User: The target is a type II toxin-antitoxin system HicB family antitoxin from Photobacterium kishitanii, possibly one domain of it: MKYLYPVAIELGDEKTAYGVCFPDLDGCFTAGDTYDEALINAPDAIDMYLEDLADNGKTPPIPTKIEAHINDPEYVVFLWSIIEIDVSPYMGGQ
The starting nanobody, numbered sequentially, is: EVQLVESGGGVVQPGGSLRLSCVASRIEISKTLMAWYRQTPGNQRDWLATILPSGFGKYADSVKGRFTVSRDNAKNTVYLQMNSLRPEDTALYYCRDFRYSYWGQGTLVTVSS

Folding the sequences together gives this model.
Amino acid sequence: MKYLYPVAIELGDEKTAYGVCFPDLDGCFTAGDTYDEALINAPDAIDMYLEDLADNGKTPPIPTKIEAHINDPEYVVFLWSIIEIDVSPYMGGQ
Amino acid sequence: EVQLVESGGGVVQPGGSLRLSCVASRIEISKTLMAWYRQTPGNQRDWLATILPSGFGKYADSVKGRFTVSRDNAKNTVYLQMNSLRPEDTALYYCRDFRYSYWGQGTLVTVSS
């Protein structure tokens, strides 16, 4: 079972990292020194977050679409991507 | 070795305010995401707020409007301003780095009459 999570990336520079957040995953974050590194780091951050939820008996949040967030003032300066995650390992409540 | 040191915890009455500090060593806070968590005995640590590398804050619904995260890059310090405190806010408060996964030792906040 695969979910497609939107990822919002705030641009950084030489002195400031690229910040990564996920509208559907409260408390899930990561960073990189470049856009590509930030995007590469995002799947591992999601996996760690979902593993933590599963350890506490919670299932992966259902993803929203980028269109739900493009006019949100909290995301005005962000660039968007989508990350595919195999959520089968985190589907708790066996 | 990276160190995160929280301070500013204490005892405060309901409706009161506190400001927590997290001083980071051997990590530049502008190069990571810094966050605040809290924990009560027997429970997991709950995410409260994150400050992005730009200085923009993200908040859990439970603290939105009452808590404000901020930073001073020159002092390599992150702050959590906590207003309108309630007994339910009694917890051990931790700061965290999201990029390298370092944690502080925590500072205790007690909200009690």
How does it sit?

Model: The binder's CDR1 (around positions 30–33) meets the target's Glu14–Ala17 loop. CDR2 (50–58) reaches target Glu10, Glu74 and Phe78, while CDR3 (around 98–99) forms salt bridges with target Asp33 and Glu37. All three loops and framework Trp47 touch the target's strand residue Phe29. All structures and binding outcomes here are computed, not measured.

User: What do P53A and F98I do?

Model: Predicted affinity rises, and both enter the running best. Ala53 gives up proline's packing against target Ala17 and Gly19, while Ile98 still meets target Phe29. These contacts don't explain the gain.

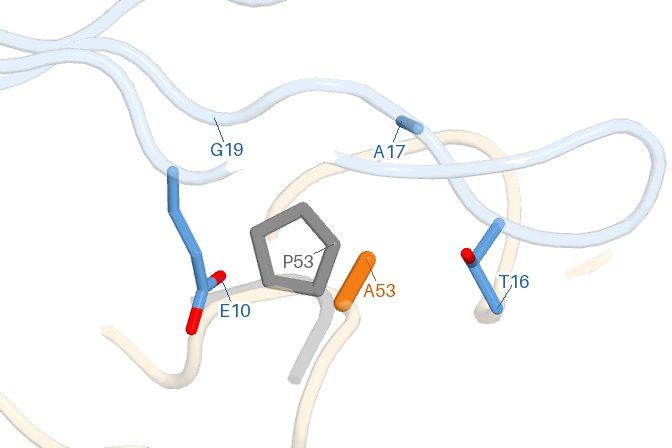
P53A beside target Glu10, Ala17 and Gly19, with the old side chain gray, the new orange and the target blue. Each close-up shows one of several predicted models, with close polar atoms joined by dashes; the text follows the consensus of the predictions, so the two can differ.

User: And L52F, A53Q, F56D and I98L?

Model: Predicted affinity is about level, so none is kept. Phe52 reaches further across the target's strands and Gln53's backbone hydrogen-bonds to target Glu10, but Asp56 loses packing against target Glu74. Gains and losses may cancel.

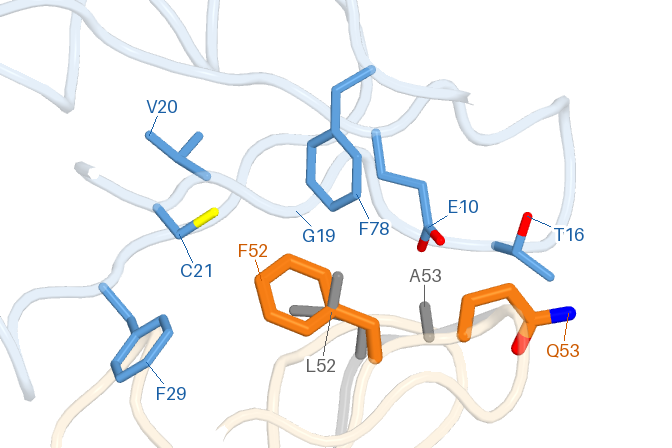
L52F and A53Q near target Glu10, Thr16 and Phe29.

User: What about S30G with T50N?

Model: Predicted affinity falls sharply. Gly30 loses serine's hydrogen bond to the target's Lys15 backbone. Asn50 still touches target Phe29, though its polar amide may suit that ring less than threonine does.

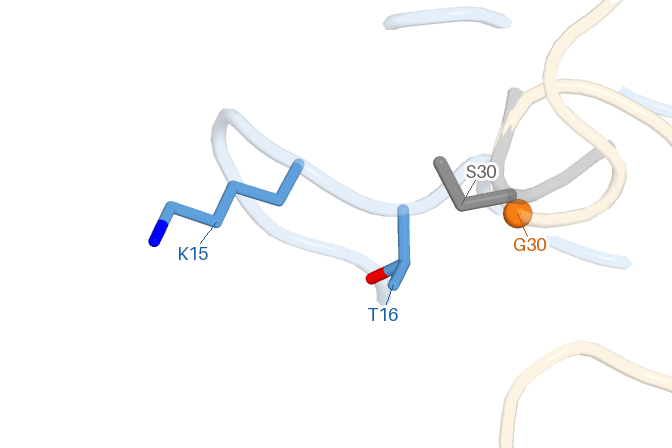
S30G beside target Lys15 and Thr16.

User: K31A and F56T?

Model: The pair is computed to be roughly neutral and isn't kept. The smaller side chains give up packing against target Lys15 and Glu74, suggesting those contacts contribute little.

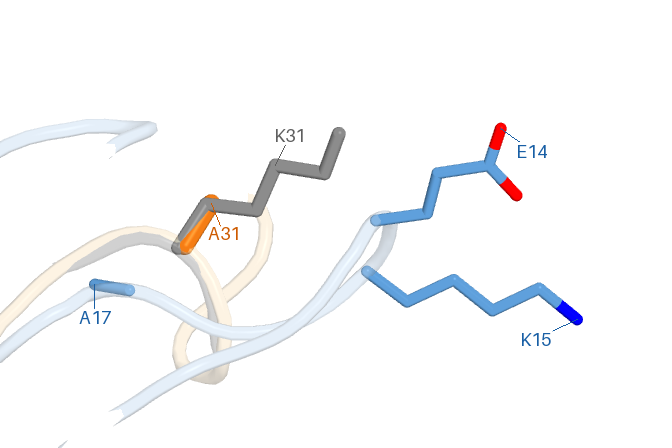
K31A near target Glu14, Lys15 and Ala17.

User: How do S30M, L52K, F56R and R99H fare?

Model: They are inferior by the score. His99 replaces salt bridges to target Asp33 and Glu37 with a hydrogen bond to Asp33, and Lys52 loses leucine's packing against target Glu10 and Phe78. Either loss could matter.

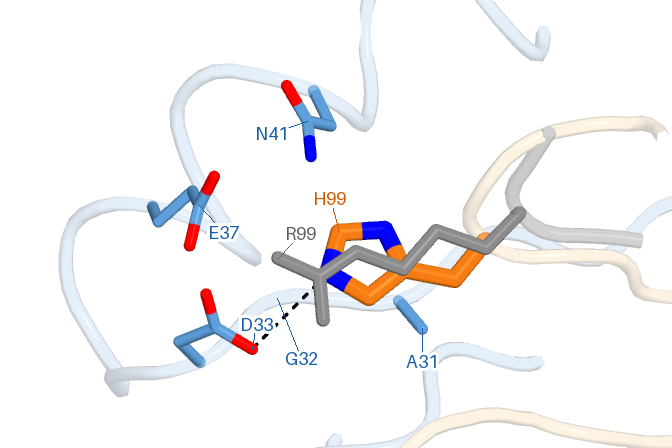
R99H near target Asp33 and Glu37.

User: S30Q, L33N, A53Y and K58I?

Model: This design is far less likely to bind, by the model. It has no reliable placement, so its contacts are unknown. The substitutions remove Leu33 and Lys58, which both rest against target Phe29 in the running best.

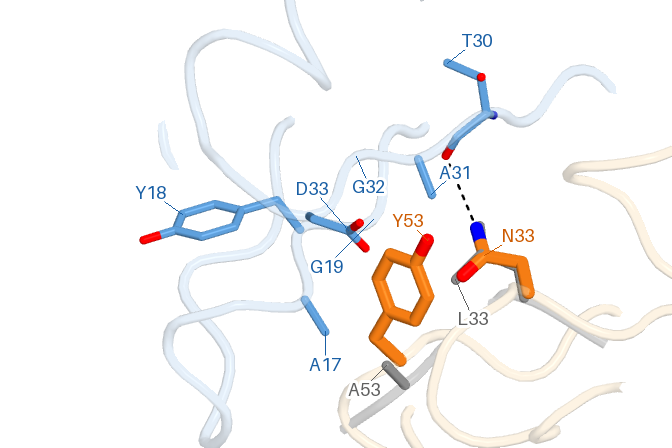
A53Y and L33N with target Ala17, Gly19 and Ala31.

User: What happens with T32S, L33F, I98Y and R99S?

Model: Predicted affinity is much lower. The new aromatics still meet target Phe29, but short, neutral Ser99 loses the salt bridges to target Asp33 and Glu37. Binder Ser30's hydrogen bonds also disappear.

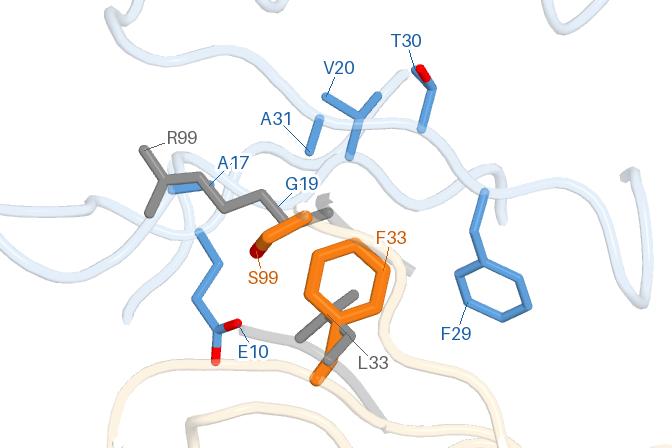
L33F and R99S near target Phe29 and Ala31, with the old binder overlaid on the new pose.

User: K31M with T50A?

Model: This trial is computed to be strongly unfavorable. Met31 keeps contact with target Lys15, and Ala50 with target Phe29, so packing explains little. Binder Asp61 nears the like-charged target Asp26. Since position 31 tolerates alanine, losing Thr50 is the likelier cause.

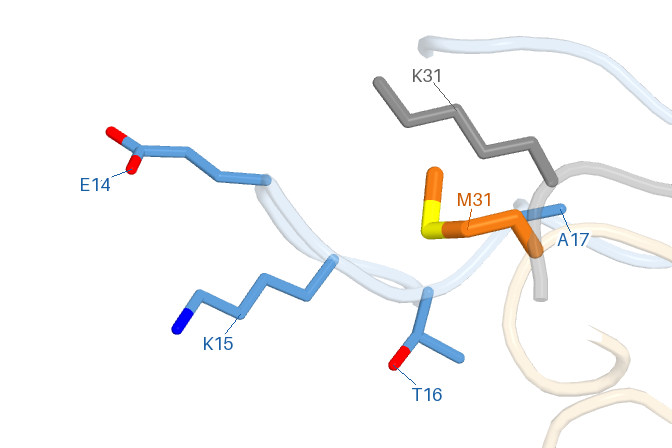
K31M beside target Lys15 and Thr16.

User: L33M, L52I, S54P and R99T?

Model: Predicted affinity falls steeply, and the binder's placement is uncertain. Proline lacks the hydroxyl that Ser54 offers target Glu10, and threonine lacks Arg99's charge, but no single cause is isolated.

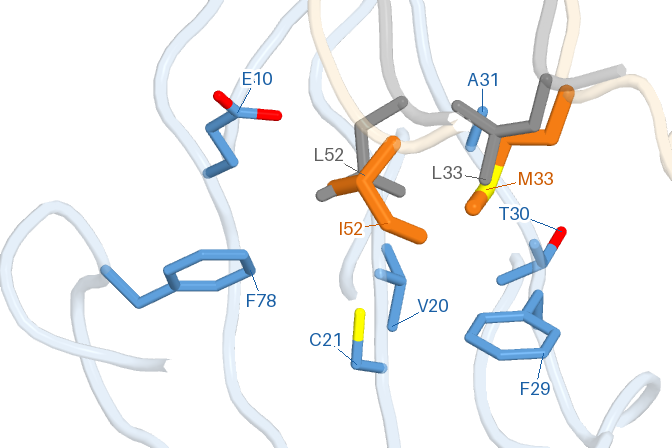
L33M and L52I with target Glu10, Phe29 and Phe78.

User: How about K31S and F56I?

Model: The score is essentially unchanged, so the running best stands. Ser31 only grazes target Lys15, and Ile56 target Glu74, again suggesting that the original packing is dispensable.

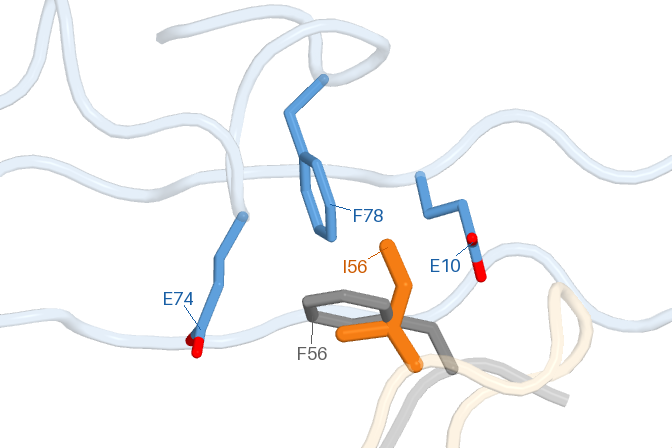
F56I near target Glu10, Glu74 and Phe78.

User: And L52F with K58R?

Model: Predicted affinity is higher, and both are carried forward. Phe52 keeps leucine's contacts with target Glu10 and Phe78 and adds Gly19, Val20, Cys21 and Phe29, a largely nonpolar surface suited to a broad ring. Arg58 retains the salt bridge to target Glu74, adds one to Asp26 and hydrogen-bonds to Tyr75. Either substitution, or both, could be responsible.

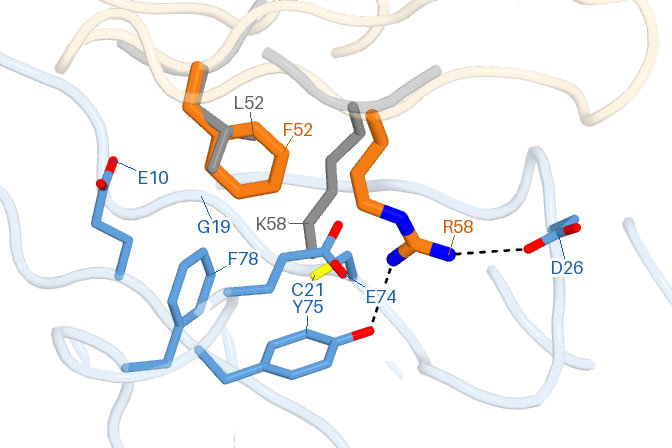
K58R and L52F among target Cys21, Asp26, Glu74 and Tyr75.

User: F52M, F56I, R58T and R99T?

Model: The result is far inferior to the running best by the score. The threonines lose both arginines' salt bridges, Met52 no longer reaches target Val20 or Cys21, and binder Ser30 loses its hydrogen bonds.

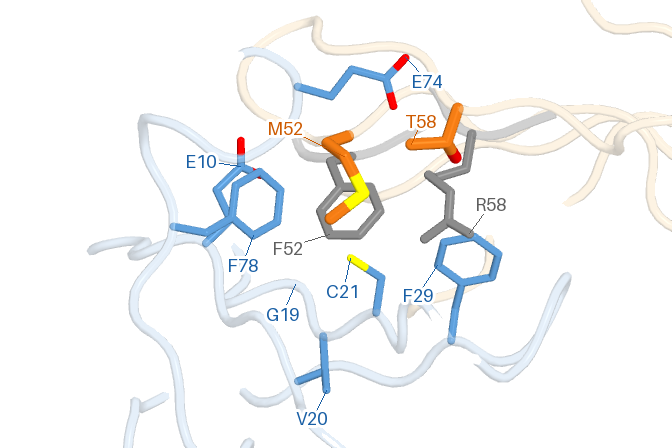
F52M and R58T near target Val20, Cys21, Phe29 and Glu74.

User: What do S54I and G57N do?

Model: They make binding less likely, by the model. Ile54 trades a side-chain hydrogen bond to target Glu10 for a backbone one and touches target Val77, while Asn57 finds no lasting partner. Binder Ser30's hydrogen bonds and Leu33's contact with target Phe29 vanish, suggesting a shifted fit.

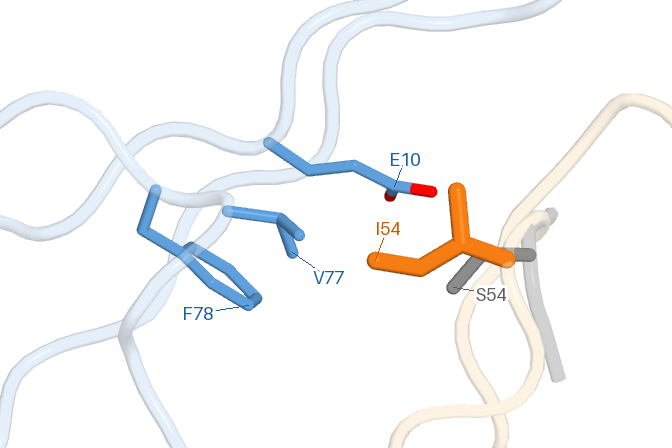
S54I beside target Glu10, Val77 and Phe78.

User: S30E and F56I?

Model: Predicted affinity holds about steady, leaving the running best in place. Glu30 exchanges the hydrogen bond to target Lys15 for packing against Thr16, keeping the backbone pairing with Ala17. Ile56 makes only glancing contacts.

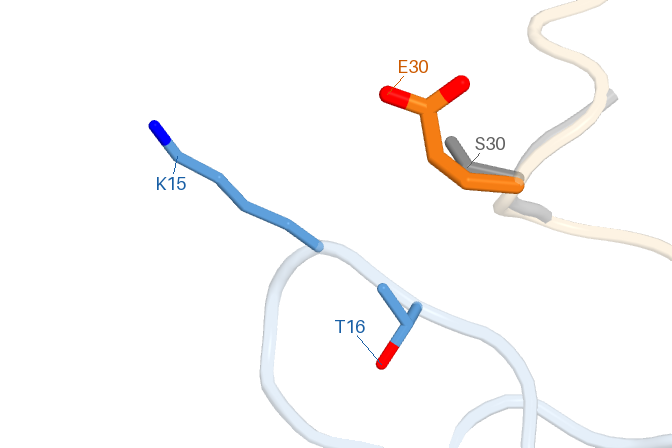
S30E beside target Lys15 and Thr16.

User: S30A, T50S, F52Y and A53R?

Model: Together they are computed to be highly unfavorable. Tyr52 hydrogen-bonds to the target's Val20 backbone and Arg53 forms a salt bridge with target Glu10, but Ala30 disengages and binder Arg58 leaves target Phe29. The new polar bonds may come at the expense of the surrounding fit, and losing Thr50's methyl may also matter.

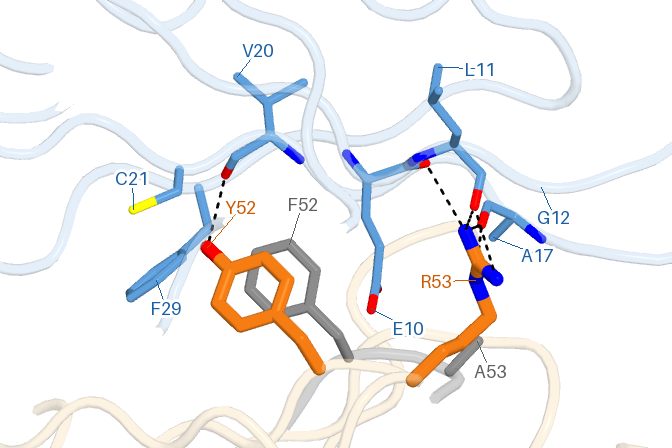
F52Y and A53R near target Glu10, Leu11 and Val20.

User: S30E, F56I, G57A and R99K?

Model: Predicted affinity rises, making this the running best. Lys99 preserves the salt bridges to target Asp33 and Glu37, Glu30 meets target Thr16, and Ile56 lies against target Phe78. Ala57 has no stable contact, but neighboring Arg58 gains a hydrogen bond to the target's Glu74 backbone. Since S30E with F56I is neutral, the gain probably requires G57A, R99K or both.

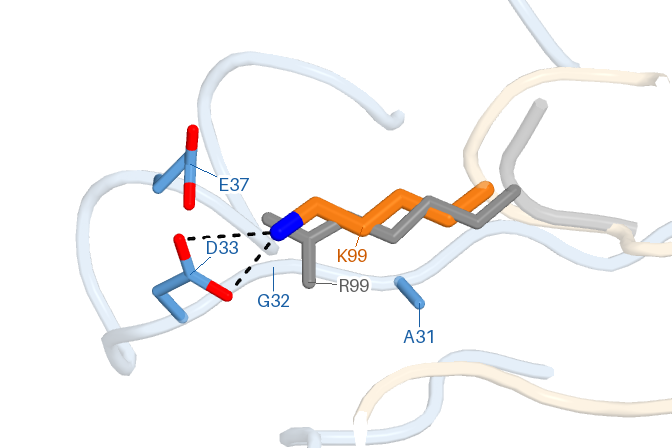
R99K beside target Ala31, Gly32, Asp33 and Glu37.

User: Which design is best overall?

Model: The one carrying S30E, L52F, P53A, F56I, G57A, K58R, F98I and R99K, with a confidently modelled interface and far higher predicted affinity than the start: EVQLVESGGGVVQPGGSLRLSCVASRIEIEKTLMAWYRQTPGNQRDWLATIFASGIARYADSVKGRFTVSRDNAKNTVYLQMNSLRPEDTALYYCRDIKYSYWGQGTLVTVSS

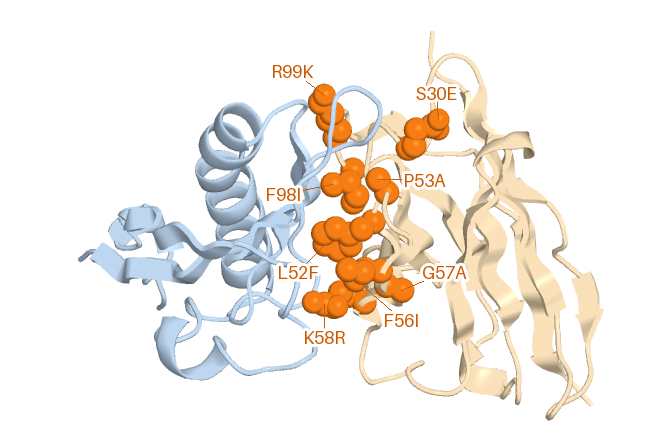
The final complex, target pale blue and binder pale orange, with substituted side chains as orange spheres.

User: What does this target want from a binder?

Model: The predictions favor nonpolar packing around target Phe29, flanked by positive charges. On the binder, that means Leu33, Trp47, Thr50, Phe52 and Ile98 at the center, arginine at 58 facing target Glu74, and lysine or arginine at 99 facing target Asp33 and Glu37. They also favor a small residue at 53, Ser54's hydroxyl toward target Glu10, and backbone pairing between position 30 and target Ala17. Binder positions 31 and 56 appear tolerant.

The predictions argue against removing the charge at 58 or 99 and against replacing Leu33, Thr50 or Ser54, though each warning is inferred from substitutions made in combination.